Student: The target is a bacterial DUF4926 domain-containing protein: MAPLFESGKTYTFYFSQEHGDTSITGLVVSYESPLVKIETEGLTRIINCSSAYFVEAVAKKEDEDLEGEVSD

The starting antibody Fv, numbered sequentially along each chain, is: VH: EVQLVESGGGLVQPGGSLRLSCAASGFTFSSAWMHWVRQAPGKGLEWVAYIYTLVDETYYADSVKGRFTISADTSKNTAYLQMNSLRAEDTAVYYCARFSLDVLPGEEYENYWGQGTLVTVSS VL: DIQMTQSPSSLSASVGDRVTITCRASQSIRFLLAWYQQKPGKAPKLLIYSASNLQSGVPSRFSGSRSGTDFTLTISSLQPEDFATYYCQQLIYGEPYTFGQGTKVEIK

Co-folded model of the target and the binder:
């Protein structure tokens, strides 16, 4: 049973706002739906994933599934 | 004031090794995205690798994967690039850089580069 | 990997001209594109981040725009100090942070 957000994993959070799009990339510390706590560049931030501006969160792709590396 | 100072460049033979250093100051190094970017003489910019120092997450360009290792020592505020199995095409100026990945209200967008250090791979 | 196709590779223009440089991404990079200026013997200098945001201290004659995967840097009135090489870079997390091949801007 996989959690929605994995603690200790880095995600990029995308938002779409009236004057432009933004993103935040950080390490997920904890998750209490719909709030996720992240560490980014020396700051702790809490993101509301139910916000009307929230678009999605994307984790880094896994690039290893055998001894050899496979991109994408 | 943010400063990034590269060192460790020089002349090395093909197949040799070299370690570059990037001494950093003026920001929180223990939770930073640090990059190496290189530029061959007369050529364009090529991204090489990053490290996220909080968790030692690393990522490499395909051209250097398996030969180069990026690392950081947060007690010394220093990032490193260990370059093994060097080839002539690795000849370049190597820049250390710090890029902000976030754009948030009220926050300064960080984009800082060192002066570069020249690595020449030649017989 | 995401390829960044930058055009033109070089151009000549006069002081006061409007200059346009483009980058096309091989796949969606959303808004995550930066524009840099580089003068000989110097590190790159950031001009534009997130496709259209002007970096602090950069003259307002520089602007950036996006249409899908096509990105444009515009210099509205070229100045003598704008003689340089310009690069785009995509910044999608989880991908190599690839640059375009550069555009050399020369003054006629």

Tutor: Every structure and effect described here is a model's prediction, plausible but unverified by measurement.

Student: VH Y59 rests against target K60, and VL Y93 against target T10, T25 and K60. Would VH Y59L + VL Y93F tighten or loosen the grip?

Tutor: Neither, the model predicts, so the starting design remains the working design. VL F93 keeps the same partners, suggesting the hydroxyl is dispensable, while VH L59 only grazes the target.

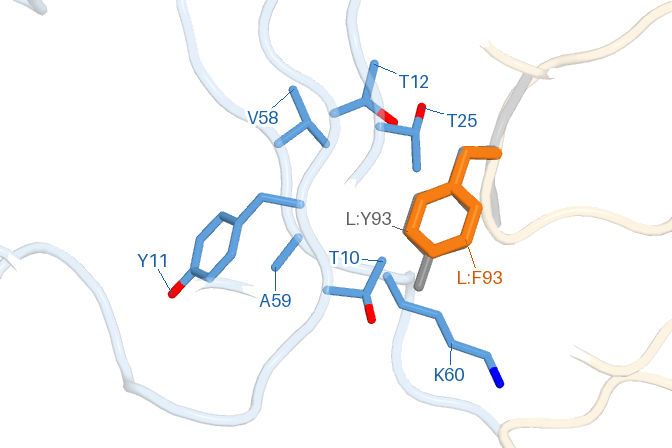
VL Y93F near target T10, T25 and K60, with the old side chain gray, the new one orange and target residues blue. Dashes in these pictures mark polar contacts in a single prediction; a bond that most other predictions lack is treated as absent in the text.

Student: VH Y52, in CDR-H2, hydrogen-bonds to the backbone of target E39. Should I expect VH Y52V to boost binding?

Tutor: No, expect a steep decline. The model finds no reliable binding arrangement. Valine may be too small to fill the ring's space.

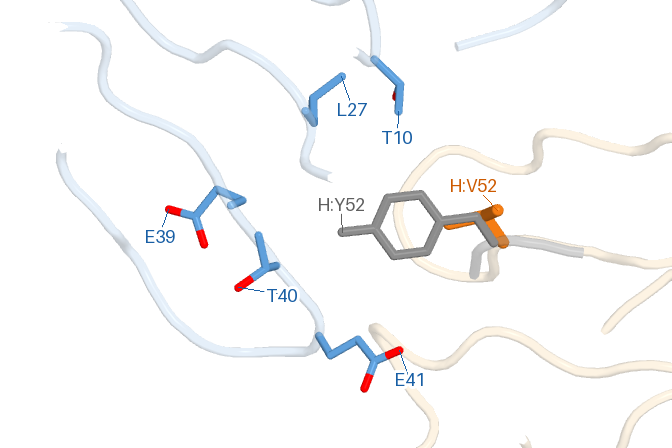
VH Y52V near target L27, E39 and T40.

Student: VL R30, in CDR-L1, lies against target Y14 and forms a salt bridge with target E56. What is the impact of VL R30A?

Tutor: Predicted binding strength decreases, and the complex becomes uncertain. Alanine lacks both the charge and the reach, which probably explains it.

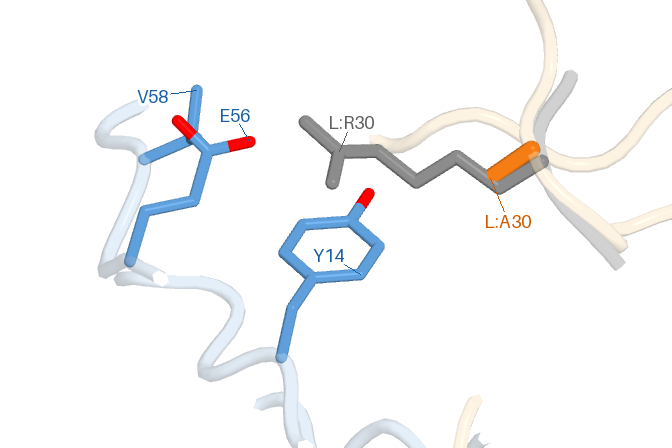
VL R30A near target Y14 and E56.

Student: VH D102, in CDR-H3, touches target I24, hydrogen-bonds to target T40 and the T25 backbone, and sits near target E41. How does VH D102V look?

Tutor: Very promising: predicted binding improves greatly, and this becomes the working design. Valine nestles against target I24 and E41, and VH L101 gains a backbone hydrogen bond with target T25. Removing an acid beside another acid, and adding nonpolar contact, apparently outweighs several lost polar bonds.

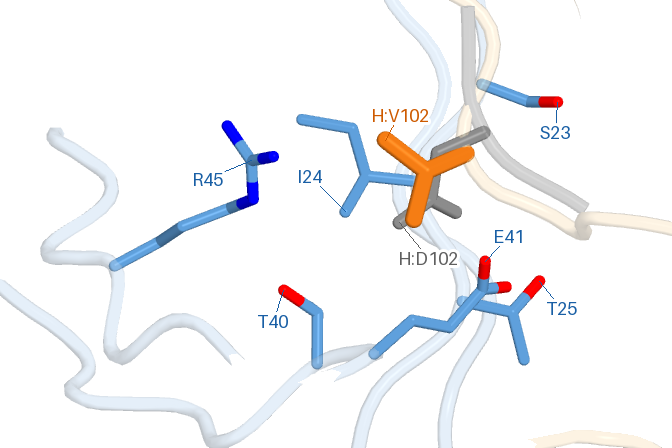
VH D102V near target I24, T25, T40 and E41.

Student: VH S31 contacts target E41 and the G42 backbone, VH Y52 bonds to target E39, and VH V102 touches target I24 and E41. Is VH S31T + Y52F + V102S an improvement over the working design?

Tutor: No, a predicted step backward. VH T31 adds contact with target T40, VH F52 meets target L27, and VH S102 bonds to the target T25 backbone. But the salt bridge from VH R98 to target E41 disappears, as does VH L101's backbone bond. Losing valine's packing may contribute, though no mutation is isolated.

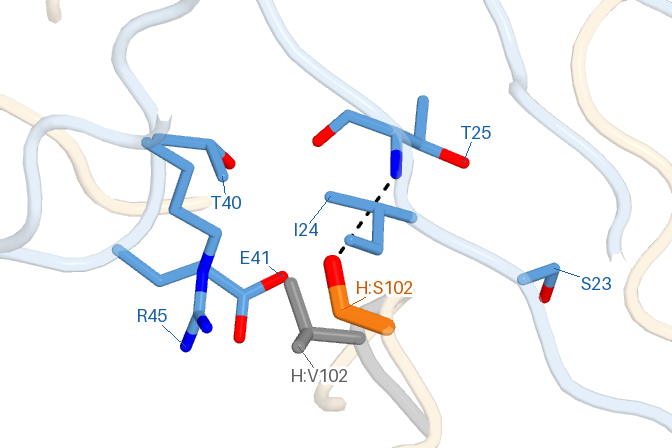
VH V102S near target I24, T25 and E41.

Student: VL F31 covers target Y14 and D21 through S23. With VH V102 on target I24 and VL Y93 on target T10, T25 and K60, would VH V102G + VL F31L + VL Y93D tighten or loosen the grip?

Tutor: Loosen it severely, by prediction, leaving no dependable docking. Three packing side chains shrink together, so the blame can't be assigned.

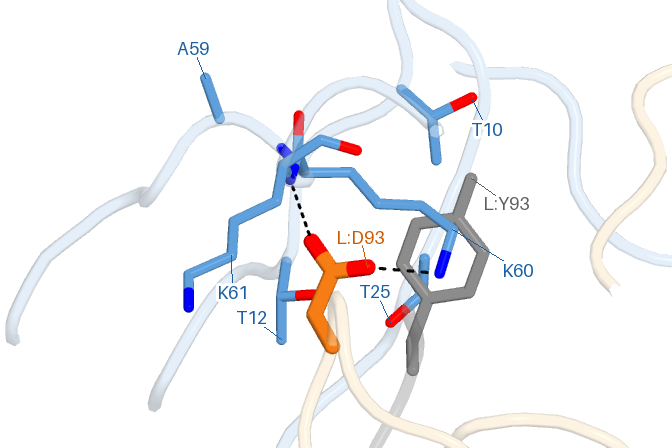
VL Y93D near target T10, T25 and K60.

Student: VH R98 forms a salt bridge with target E41. Should I expect VH R98Y to boost binding?

Tutor: No, expect no change, so arginine stays. Tyrosine touches and hydrogen-bonds to target E41, suggesting that a neutral donor can replace the positive charge.

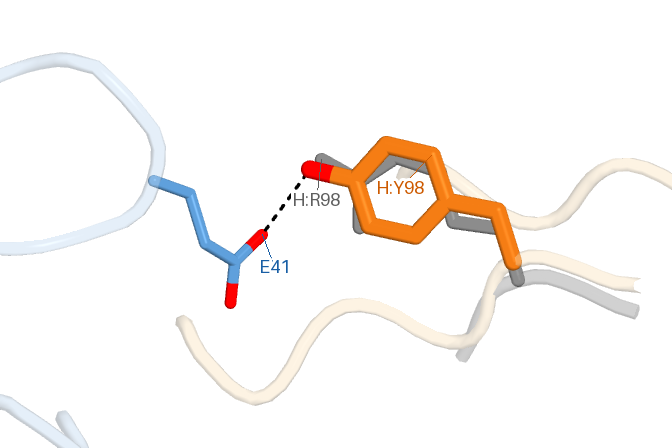
VH R98Y beside target E41.

Student: VH Y52 bonds to target E39, VH P105 touches target T22, and VL N53 has no stable contact. What is the impact of VH Y52F + VH P105L + VL N53R?

Tutor: Predicted binding strength increases, and all three join the working design. VH F52 settles against target T40, VH L105 spreads across target Q17, H19, G20 and T22, and VL R53 brushes target H19. Leucine's wider coverage is a plausible contributor, but the credit belongs to the set. At VH 52, the ring seems to matter more than the hydroxyl.

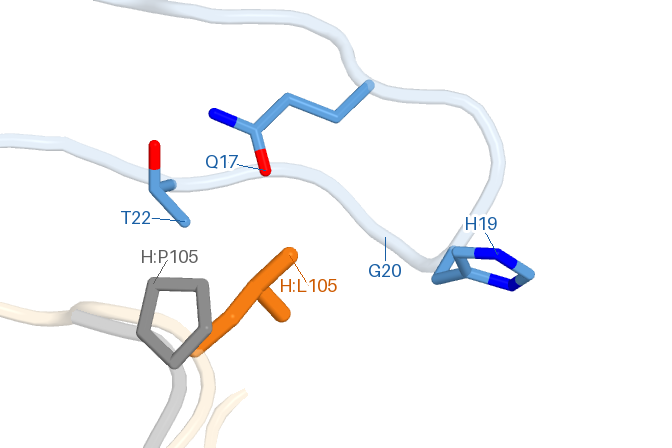
VH P105L near target Q17, H19, G20 and T22.

Student: VH V55 leans on target L27. How does VH V55I look?

Tutor: Unremarkable, with predicted binding unchanged, so valine stays. Isoleucine meets the same leucine, and either side chain seems sufficient for this hydrophobic contact.

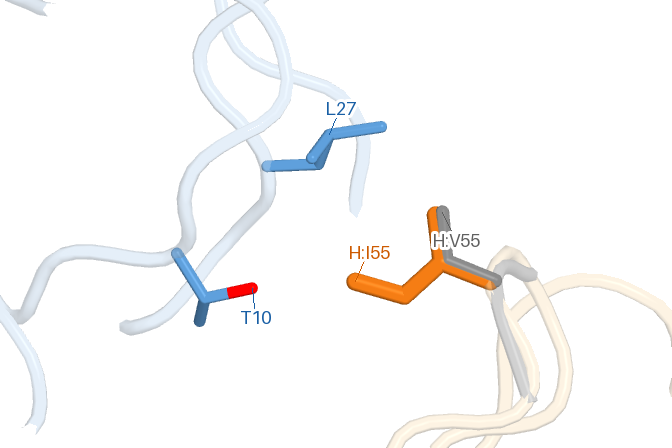
VH V55I near target T10 and L27.

Student: In CDR-L3, VL G94 only skims target K60, and VL Y97 makes no lasting contact. Is VL G94D + Y97F an improvement?

Tutor: Yes, a predicted improvement, and both are carried forward. VL D94 forms a salt bridge with target K60 and a hydrogen bond to the K61 backbone, while VL E95 pairs with target K61. Acids suit this lysine-bearing loop, which is the likely explanation. VL F97 stays off the target, though an indirect contribution remains possible.

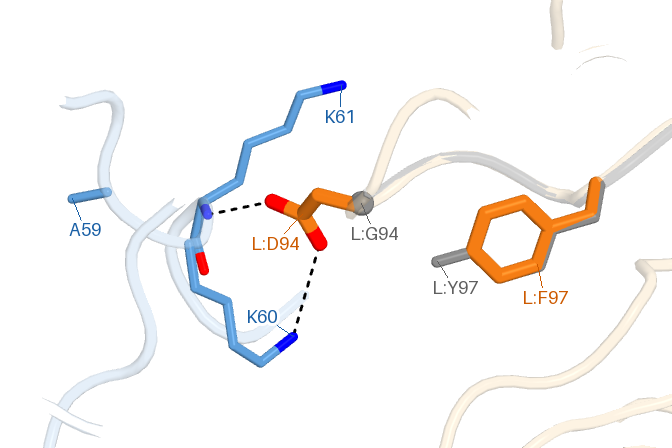
VL G94D + Y97F near target K60 and K61.

Student: VH F52 touches target T40, VH L101 lies on target T25 and bonds through its backbone to target T25 and E41, and VL E95 pairs with target K61. Would VH F52L + VH L101G + VL E95H tighten or loosen the grip?

Tutor: Loosen it greatly, the model predicts, and no convincing complex emerges. A ring and an acid go at once, and glycine may make CDR-H3 too flexible. Any of these could be responsible.

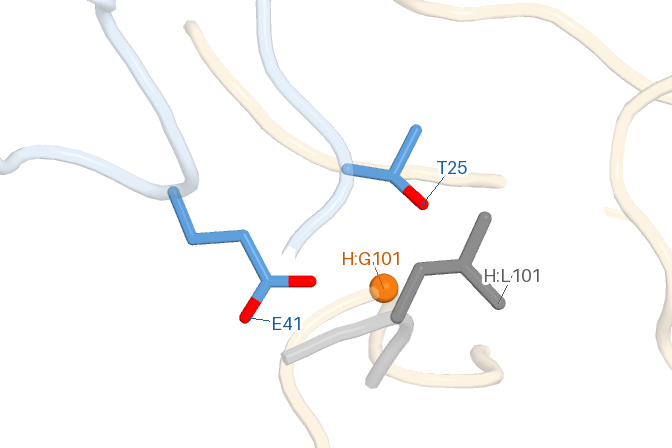
VH L101G near target T25 and E41.

Student: VH F99, in CDR-H3, has no regular contact with the target. Should I expect VH F99L to boost binding?

Tutor: No, expect no change. Leucine doesn't engage the target either, and the working design stands.

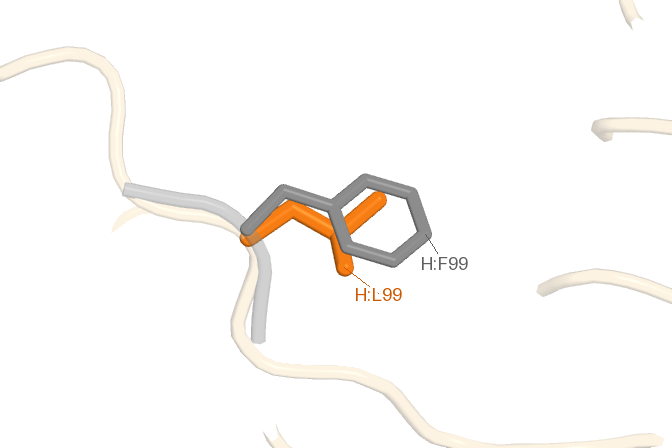
VH F99L, with no target residue close enough to draw.

Student: VH D56, in CDR-H2, also lacks a steady partner. What is the impact of VH D56S + F99L?

Tutor: Predicted binding strength is unaffected, so neither is kept. Both stay off the target, and a new contact between VH S31 and target T40 brings no evident benefit.

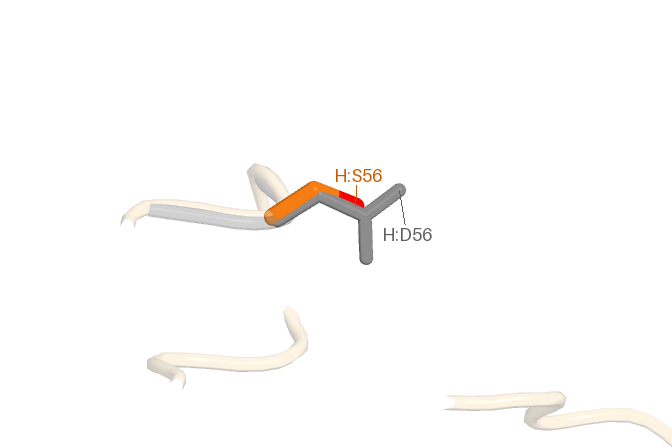
VH D56S, with no target residue near enough to show.

Student: And how does VH D56S look alone?

Tutor: Unremarkable, with modelled binding unchanged. Serine finds no partner either, so the charge here probably matters little.

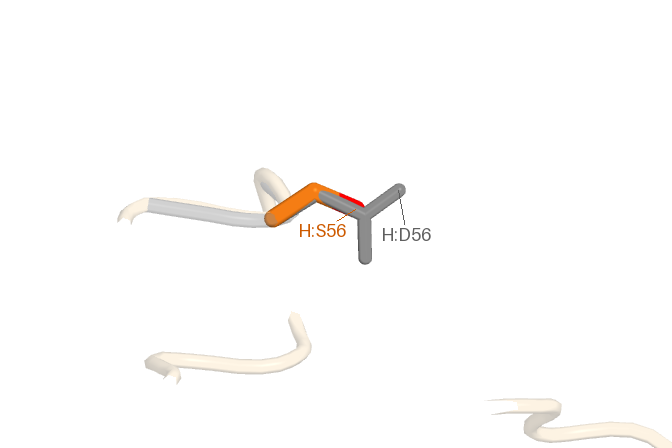
VH D56S, with no target residue in drawing range.

Student: VH V103 makes a backbone-to-backbone hydrogen bond with target S23. Is VH V103A an improvement?

Tutor: No, it's predicted to be on par, and valine stays. Alanine preserves the bond, which makes sense for a contact made by the main chain.

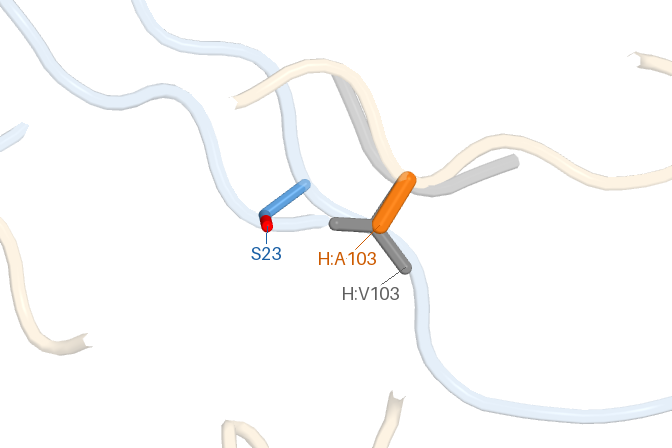
VH V103A beside target S23.

Student: VH Y59 now has no stable contact, and VL L32 just grazes target Y14 and S23. Would VH Y59V + VL L32F tighten or loosen the grip?

Tutor: Loosen it, in the prediction. VL F32 presses on target Y14 and S23, but VL F31 loses its contact with target S23, and VH V59 scarcely reaches target K60. The neighboring rings may compete for space, though the VH mutation could also be responsible.

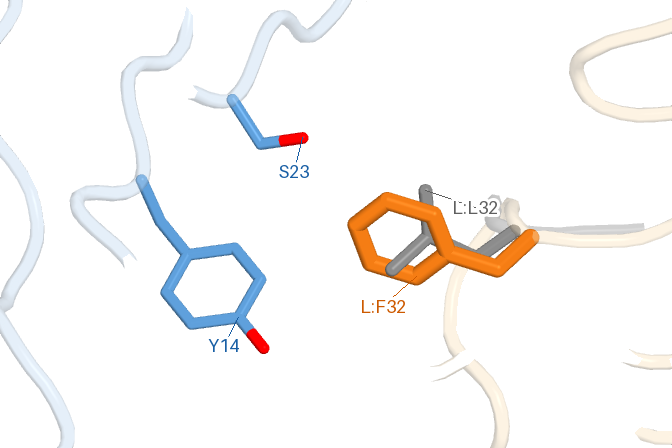
VL L32F near target Y14 and S23.

Student: VH T28 touches target G42, and VH L104 touches target I24. Should I expect VH T28Y + L104W to boost binding?

Tutor: No, expect no change, so neither is adopted. VH Y28 still meets target G42. VH W104 reaches target F15, T22 and I24, but VH L105 loses target H19 and G20, so the gains and losses may cancel.

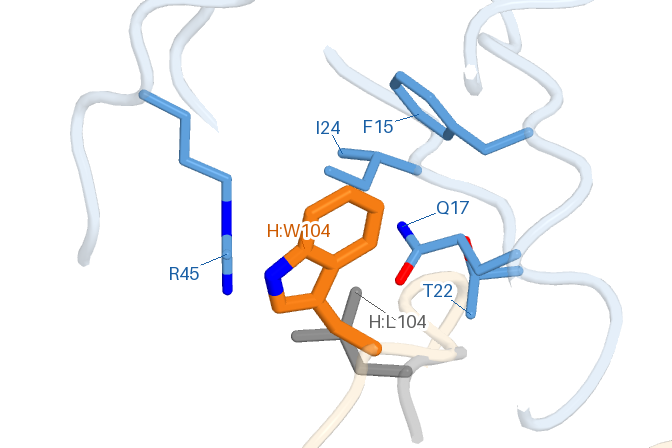
VH L104W near target F15, T22 and I24.

Student: VH E57 hydrogen-bonds to target T10 and touches target K60, while VL F31 covers target D21, T22 and S23. What is the impact of VH E57Y + VL F31Y?

Tutor: Predicted binding strength decreases sharply. VH Y57 touches target T10 but bonds to the target G8 backbone instead, and loses target K60. VL Y31 retains only target D21, and VH W33 loses its hydrogen bond to target T40. Both larger side chains may fit poorly, but their effects can't be separated.

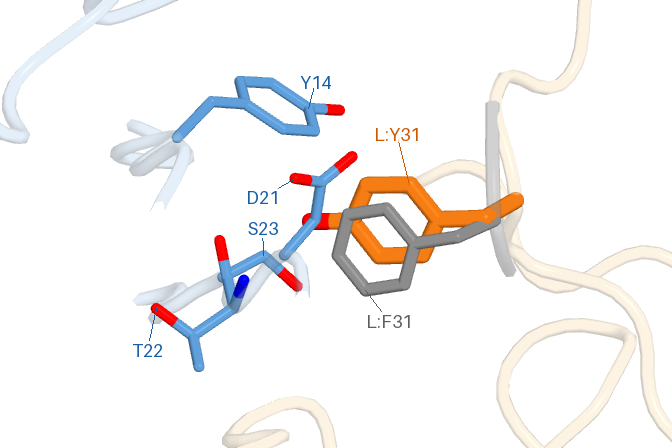
VL F31Y near target D21, T22 and S23.

Student: Which design comes out best overall?

Tutor: The one carrying VH Y52F + D102V + P105L and VL N53R + G94D + Y97F. It is predicted to bind far better than the start, with a confidently modelled interface: VH: EVQLVESGGGLVQPGGSLRLSCAASGFTFSSAWMHWVRQAPGKGLEWVAYIFTLVDETYYADSVKGRFTISADTSKNTAYLQMNSLRAEDTAVYYCARFSLVVLLGEEYENYWGQGTLVTVSS VL: DIQMTQSPSSLSASVGDRVTITCRASQSIRFLLAWYQQKPGKAPKLLIYSASRLQSGVPSRFSGSRSGTDFTLTISSLQPEDFATYYCQQLIYDEPFTFGQGTKVEIK

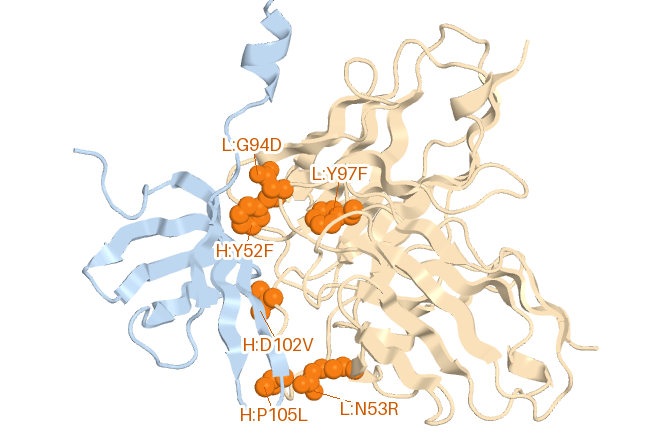
The final complex, with the target pale blue, the binder pale orange and side chains that differ from the start as orange spheres.

Student: So what does this target want from a binder?

Tutor: The predictions favor a CDR-H3 that pairs its backbone with the target strand at S23 and T25, through VH 103 and 101. Between those, VH 102 does best with valine against target I24 and E41, the clearest single gain. Target E41 accepts arginine or tyrosine at VH 98.

Around that core, they favor an aromatic ring at VH 52 and arginine at VL 30 for target Y14 and E56. With support only from combined mutations, they also favor leucine at VH 105, phenylalanine at VL 31, glutamate at VH 57, and acids at VL 94 and 95 facing target K60 and K61. VH W33 and VL Y93 cover target T10 and T25.

They argue against an acid at VH 102, against shrinking VH 52 or VL 30, and against trimming several packing residues together. Added bulk at an existing contact is not reliably rewarded, and the mutations at VH 56 and 99, away from the target, bring no predicted gain.